Target, a cold-shock domain protein from Mucoromycota: MTTSTSTTGPIRKLGHVKFFNSTKGYGFIIPTEPLVETIIGQPSIEVFVHHSAILGGGFKSLAEGEMVEYDLIQGPKGMQAANVSGPEGKPVRGDPNAHRPYHHYRYQRYI

Starting nanobody: DVQLQASGGGSVQAGGSLRLSCVASQNLYSGPIWGWYRQVPGSQRERVALINRVETYLAGSVEGRFTISRDNAKNSIYLQMNNLKPEDSAVYYCRAMWGESYWGQGTQVTVSS

Folding the sequences together gives this model.
């Protein structure tokens, strides 16, 4: 068994990042397989991802097009991703230019 | 329906190299995730490598020894396997994830010490 299978349970979902807005902290994943039709007969082809679902530490972001593995869960607004990592449980690639610019702007205005 | 044909397996001494090929029956160039998986009898299939338009991934056990590549004009992916070890012996399957998951029939790799 590889270390990538140490997370118990079935095979995780695979997809790629459509986009991720690191300032707003969310984006969408395009899954490799279509989602199960679950609501009002319309299949969803994109899976919501919030920065808090990304495994690892530090400022969390995703890069457009990167491959990710995730758990598909039911969220309050529909299906969303949880426990997001790169393939094989590796850290996500992320956007090296991502930062929190509105914190810097707010701090500067306090003077 | 998409069919995948894997080839290039065989027997080789430890330290040797093999190149696996996988060709799709129709053009998938719009961007599936392709992969190579392997299985020994009595075990689950394990992921070896993935490739899409942006990047590749390799399992830690083969990193530095294997390389995955694609040729969109030939609807093909390849797995270059260098410095092969006896523990790399398995049936290797290619997979394309394009709306659905499509599997090749597998090709046997046997590495003798």
């Amino acid at each position: 068994m590889t270390t990538s299978t140490s997370t118990t349970g079935p095979i995780r979902k695979l997809g790629h990042v459509k986009f991720f807005n690191s300032t707003k902290g969310y984006g969408f994943i395009i899954p490799t397989e279509p989602l199960v039709e679950t609501i009002i007969g319309q299949p969803s082809i994109e899976v919501f991802v919030h920065h808090s679902a990304i495994l690892g530490g530090g400022f969390k972001s995703l890069a457009e097009g990167e491959m990710v593995e995730y758990d598909l869960i039911q969220g309050p607004k529909g299906m969303q991703a949880a426990n997001v990592s790169g393939p094989e449980g590796k850290p996500v690639r992320g956007d090296p230019n991502a930062h929190r610019p509105y914190h810097h702007y707010r701090y500067q205005r306090y003077i | 329906d998409v069919q995948l044909q894997a080839s290039g397996g065989g027997s080789v001494q430890a330290g040797g190299s093999l190149r696996l090929s996988c060709v799709a029956s129709q053009n998938l160039y719009s961007g599936p995730i392709w992969g190579w998986y392997r299985q020994v009898p009595g075990s689950q299939r394990e992921r070896v490598a993935l490739i899409n338009r942006v990047e590749t991934y390799l399992a830690g056990s083969v990193e530095g020894r294997f390389t995955i590549s694609r040729d969109n004009a030939k609807n093909s992916i390849y797995l270059q396997m260098n410095n092969l070890k006896p523990e790399d012996s398995a049936v290797y399957y290619c997979r394309a994830m394009w709306g659905e998951s499509y599997w090749g029939q597998g090709t046997q790799v046997t590495v003798s010490s």

The site combined an exposed patch on the target's strands, around Leu14 and Met67, with charged and polar loops. Binder Ile33, Leu50 and Met97 covered the patch, while binder Arg47 formed salt bridges with target Glu69 and Glu88, and binder Arg95 with target Glu33. Residues are numbered sequentially along each chain, not by an antibody scheme. All structures and binding changes here were computed, and none was observed experimentally.

Leu58→Gln + Trp98→Tyr + Gly99→His was predicted to be tolerated, with no clear gain, so the starting nanobody remained the parent sequence. The backbone hydrogen bond from binder position 58 to target Lys90 disappeared, as did binder Glu63's salt bridge to that lysine and the faint contacts of positions 98 and 99 near target Thr32. The Lys90 bonds therefore appeared dispensable.

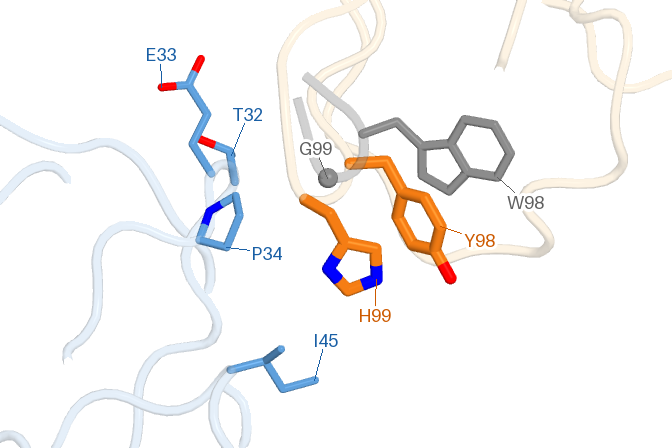
Gly99→His and Trp98→Tyr near target Thr32, Glu33 and Pro34, with old side chains gray, new ones orange and target residues blue. Here and below, any dashes link polar atoms that lie close in one sampled model; the description keeps to bonds found in a majority of the models.

Val54→Ser + Tyr57→Leu + Met97→Ser was predicted to be damaging and was discarded. Binder Val54 had rested on target Gly65, Tyr57 on target Pro87 and Lys90, and Met97 on target Leu14 and Thr32. The variant could not be placed reliably, so a loss of nonpolar cover was only a plausible cause.

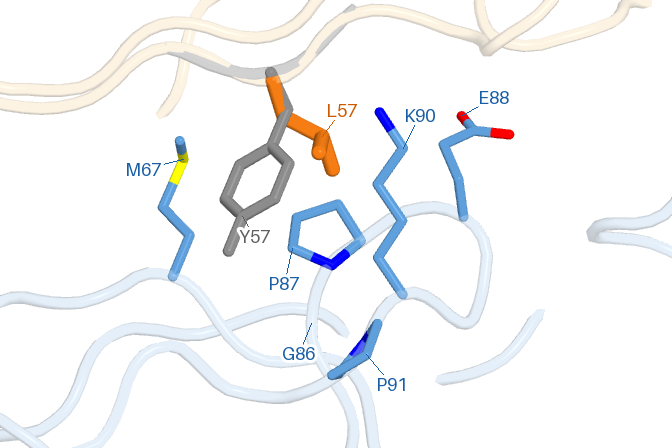
Tyr57→Leu, overlaid on the parent pose, near target Pro87 and Lys90.

With Leu50→Trp + Met97→Ser + Glu100→Arg + Ser101→His, computed binding went down, and the parent sequence stayed. No dependable pose emerged. Tryptophan may have crowded the space binder Leu50 filled against target Leu14, Met67 and Pro87, while serine offered less cover than Met97. Binder positions 100 and 101 had only grazed the target.

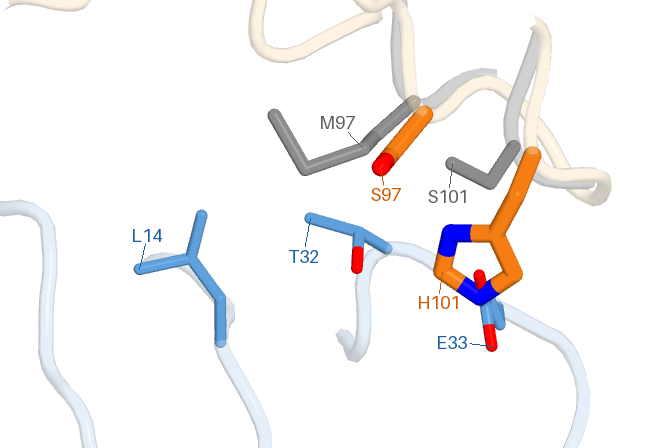
Ser101→His and Met97→Ser, overlaid on the parent pose, near target Leu14, Thr32 and Glu33.

The predicted effect of Leu50→His + Tyr57→Met + Ala59→Val was negative, and it was set aside. Its placement was uncertain, but a polar histidine seemed a poor match for the hydrophobic surface under binder Leu50. The Tyr57 ring was also removed, whereas Ala59 had no lasting contact to lose.

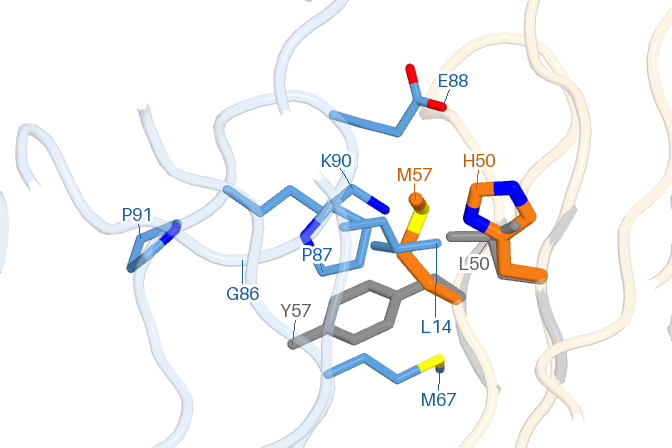
Tyr57→Met and Leu50→His, overlaid on the parent pose, near target Leu14, Met67, Pro87 and Lys90.

Ile33→Val + Ile51→Val + Ser101→Asp was predicted to diminish binding and was dropped, having no convincing pose. Shortening binder Ile33 may have loosened its fit against target Leu14, Thr32 and Met67, and Asp101 may have been repelled by target Glu33. Binder Ile51 had only brushed target Met67.

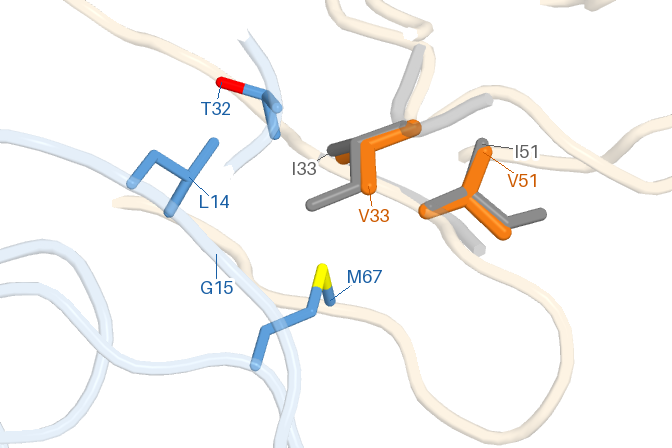
Ile33→Val and Ile51→Val, overlaid on the parent pose, near target Leu14, Thr32 and Met67.

For Tyr57→Gly + Gly99→Val + Ser101→Gln, the modelled interface deteriorated, leaving the parent sequence in place. Glycine removed the side chain that had lain on target Pro87 and Lys90, and the other mutations added bulk to CDR3 near target Glu33. Without a reliable pose, their effects could not be separated.

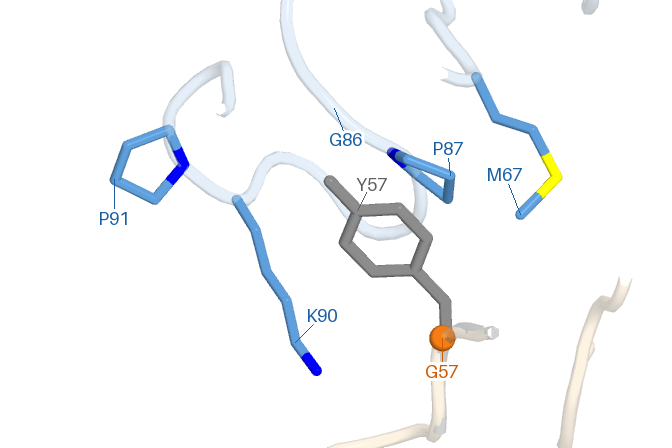
Tyr57→Gly, overlaid on the parent pose, near target Pro87 and Lys90.

Val54→Asn + Tyr57→Leu + Ala59→Asn + Ser101→His was predicted to be damaging and was not kept. The pose was again unresolved. A polar residue replaced the valine against target Gly65, which may have cost packing, but the ring against target Pro87 was lost at the same time.

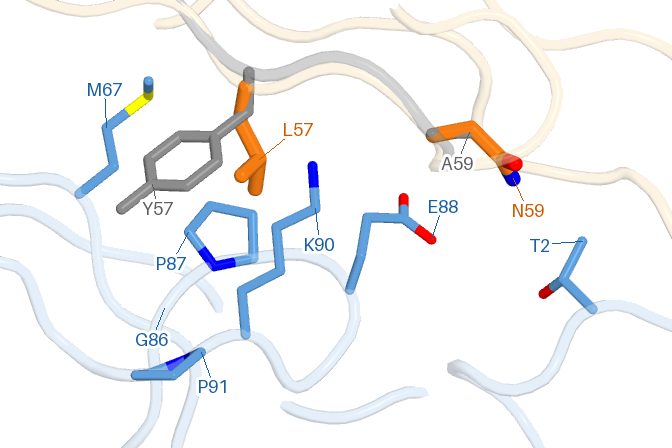
Tyr57→Leu and Ala59→Asn, overlaid on the parent pose, near target Pro87, Glu88 and Lys90.

Ile51→Arg + Glu55→Arg + Tyr57→Arg + Glu100→Val lowered computed binding and was rejected, with no trustworthy pose. Binder Glu55 had formed a salt bridge with target Arg93, and Tyr57 had lain against target Lys90. Arginines at both positions would face like charges, making repulsion a reasonable inference.

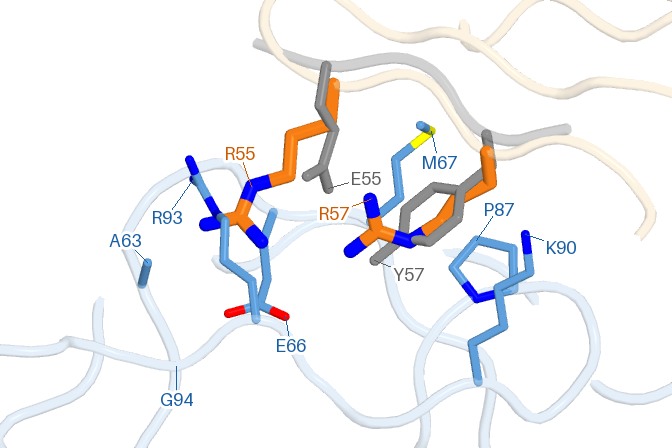
Tyr57→Arg and Glu55→Arg, overlaid on the parent pose, near target Met67, Lys90 and Arg93.

Ile33→Asp + Asn52→Val + Tyr57→His had a negative predicted effect and went no further. Although the variant could not be positioned with confidence, aspartate would bring a charge onto the hydrophobic patch. Valine also could not reproduce binder Asn52's side-chain hydrogen bond to the backbone of target Gly65.

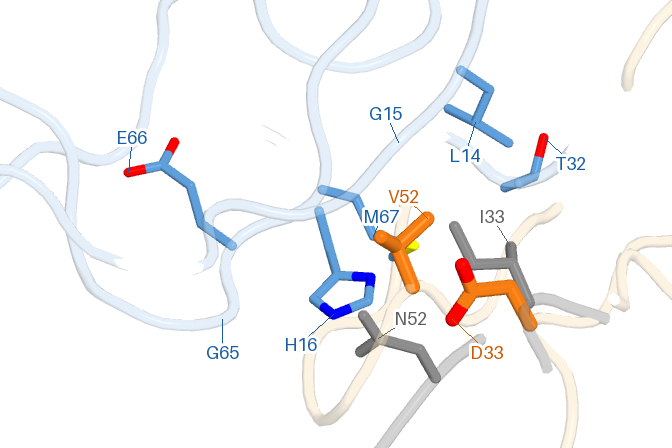
Ile33→Asp and Asn52→Val, overlaid on the parent pose, near target Leu14, Gly65 and Met67.

Under Ile51→Trp + Val54→Arg + Leu58→Asp + Ser101→Asn, the modelled interface deteriorated, and the parent sequence was retained. No firm pose was found. Tryptophan may have distorted CDR2, and arginine may have fitted poorly where the compact binder Val54 met target Gly65, near target Arg93.

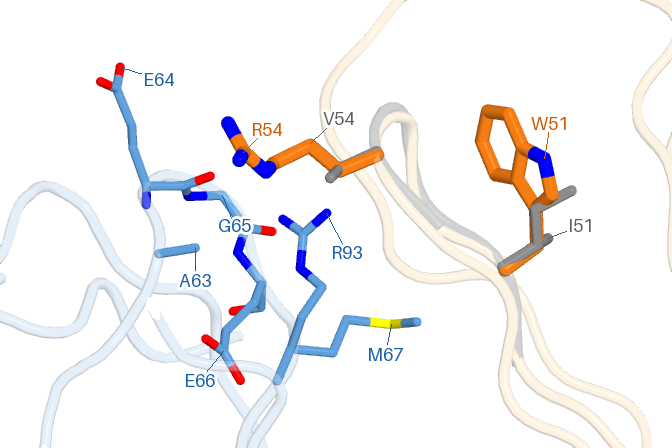
Val54→Arg and Ile51→Trp, overlaid on the parent pose, near target Gly65, Met67 and Arg93.

Glu100→Arg was predicted to boost binding, and this design became the parent sequence. Binder Glu100 had skimmed target Thr32 and Glu33, while arginine skimmed only Thr32. No salt bridge appeared, so relief of repulsion from target Glu33 was a possible explanation. The earlier setback that included this mutation probably arose from its companions.

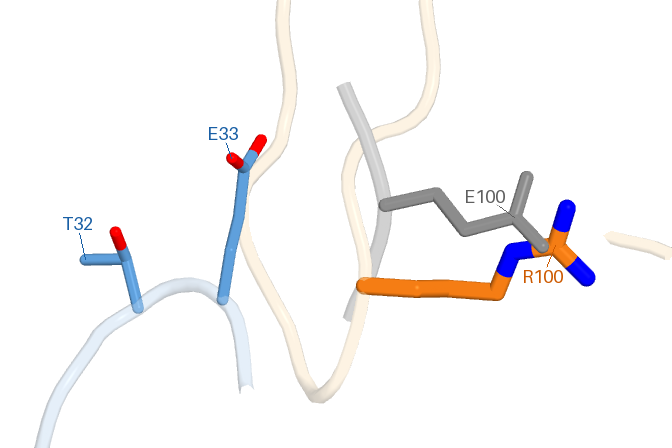
Glu100→Arg beside target Thr32 and Glu33.

Gly31→Phe + Pro32→Ala + Glu55→Gln was predicted to be advantageous and was carried forward. Binder Phe31 packed against target His16 and Gly65, where glycine had made no steady contact, and Ala32 stayed clear of the target. Binder Gln55 gave up the salt bridge to target Arg93 but kept its packing on target Glu66 and Met67 and its hydrogen bond to the Met67 backbone. The added ring may have supplied the gain, though it was not tested alone.

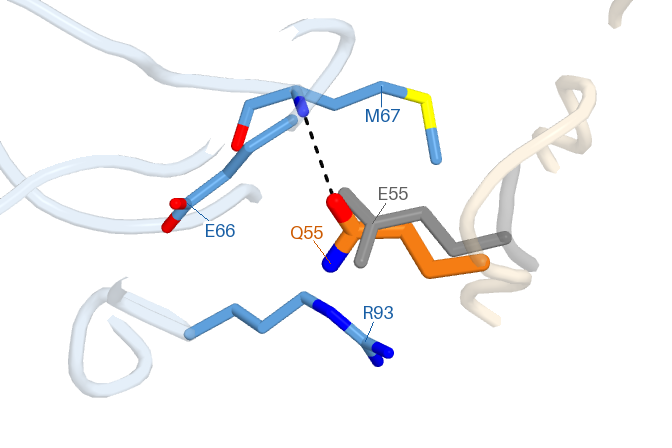
Glu55→Gln beside target Glu66, Met67 and Arg93.

With Arg53→Asp + Thr56→Ile + Trp98→Asn, computed binding went up, giving a new parent sequence. Neither Asp53 nor Ile56 held a steady contact, and Asn98 lightly met target His16, Ile30 and Pro31, whereas tryptophan had grazed target Thr32. Elsewhere, binder Val54 gained packing on target Glu66, and binder Ser101 formed hydrogen bonds with the backbone of target Thr32. The benefit may thus have been indirect, through a better seated CDR3.

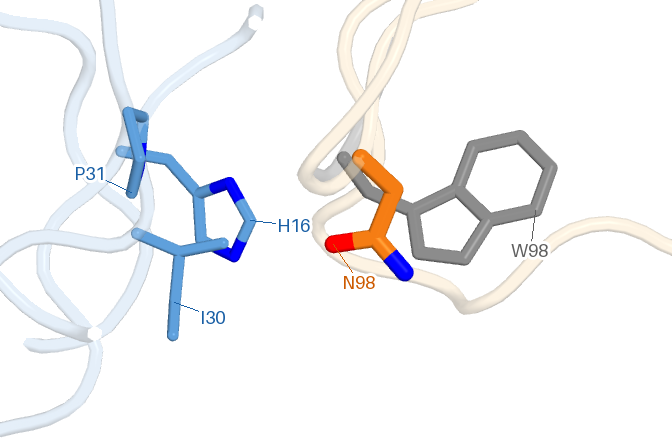
Trp98→Asn beside target His16, Ile30 and Pro31.

Tyr29→Asp + Tyr57→Ser + Leu58→Tyr left computed binding about level and was not adopted. Binder position 29 lost its packing on target His16, and binder Phe31 lost its contacts with target His16, Glu64 and Gly65. Perhaps in compensation, binder Ala32 reached target His16 and binder Arg47 reached target Leu14. Ser57 kept target Pro87 but released Lys90, and Tyr58 touched that loop only faintly. The Tyr57 ring, missing from many earlier setbacks, was evidently not essential in this background.

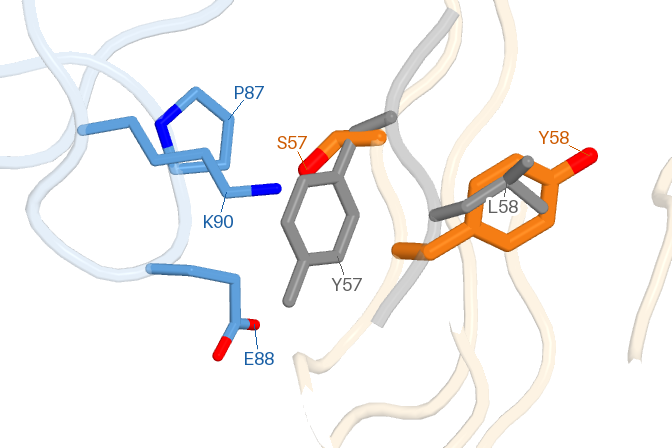
Tyr57→Ser and Leu58→Tyr beside target Pro87, Glu88 and Lys90.

The predicted effect of Leu28→Phe + Phe31→His + Tyr57→Ser + Leu58→Tyr was positive, and it became the parent sequence. Binder His31 preserved the ring packing on target His16, Glu64 and Gly65 and added a hydrogen bond to Glu64, while Phe28 made no steady contact. Ser57 again met target Pro87, Tyr58 brushed target Glu88, and binder Arg47 gained target Leu14. Since the CDR2 mutations matched the preceding design, the difference pointed to CDR1, plausibly His31 together with the retained Tyr29.

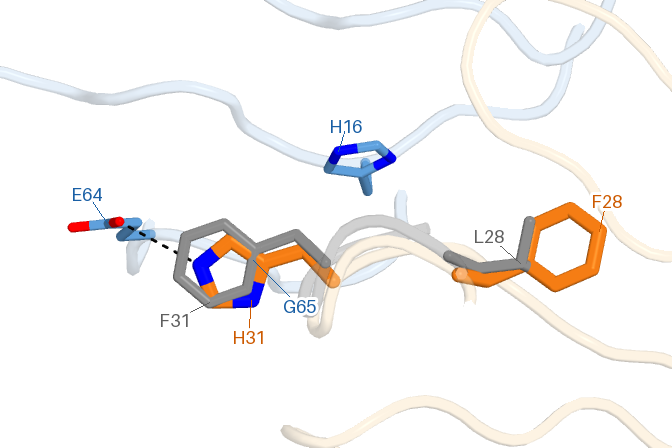
Phe31→His and Leu28→Phe, with target His16, Glu64 and Gly65.

Tyr29→Trp + Gly99→Arg + Ser101→Ala was predicted to be tolerated without a clear gain, so the parent sequence stood. Binder Arg99 kept its backbone bond to target Pro31 and added packing on target Ile30 and Ile45, a hydrogen bond to the Ile45 backbone and a salt bridge to target Glu46. However, binder Trp29 lost target His16, and Ala101, lacking a hydroxyl, retained only the backbone-to-backbone bond with target Thr32. Gains and losses may have cancelled.

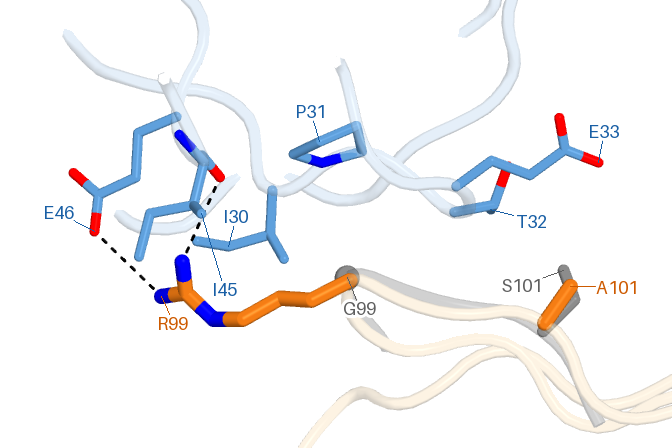
Gly99→Arg and Ser101→Ala beside target Pro31, Thr32, Glu33, Ile45 and Glu46.

The best design was the one that introduced His31, with a confidently modelled interface and far better predicted binding than the start: DVQLQASGGGSVQAGGSLRLSCVASQNFYSHAIWGWYRQVPGSQRERVALINDVQISYAGSVEGRFTISRDNAKNSIYLQMNNLKPEDSAVYYCRAMNGRSYWGQGTQVTVSS

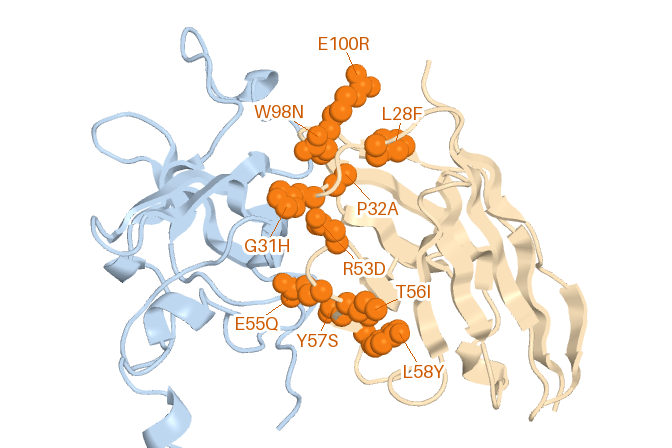
The final complex, with the target pale blue, the binder pale orange and side chains differing from the start shown as orange spheres.

The predictions favored hydrophobic side chains at binder positions 33 and 50 over target Leu14 and Met67, with Met97 against target Thr32. In CDR2, Asn52 and Gln55 bonded to the target backbone at Gly65 and Met67, beside a compact Val54. Binder Arg47 and Arg95 paired with target glutamates. Around this core, the preferred arrangement had Tyr29 and a hydrogen-bonding ring at position 31 against target His16, and CDR3 backbone bonds to target Pro31 and Thr32, supported by the hydroxyl of binder Ser101. Arginine over glutamate at position 100 was the only preference shown in isolation, and the salt bridges to target Lys90 and Arg93 appeared expendable. On the weaker evidence of combined mutations, the predictions argued against shrinking, enlarging or charging the hydrophobic core, placing acids near target Glu33, and pointing arginines at target Lys90 and Arg93.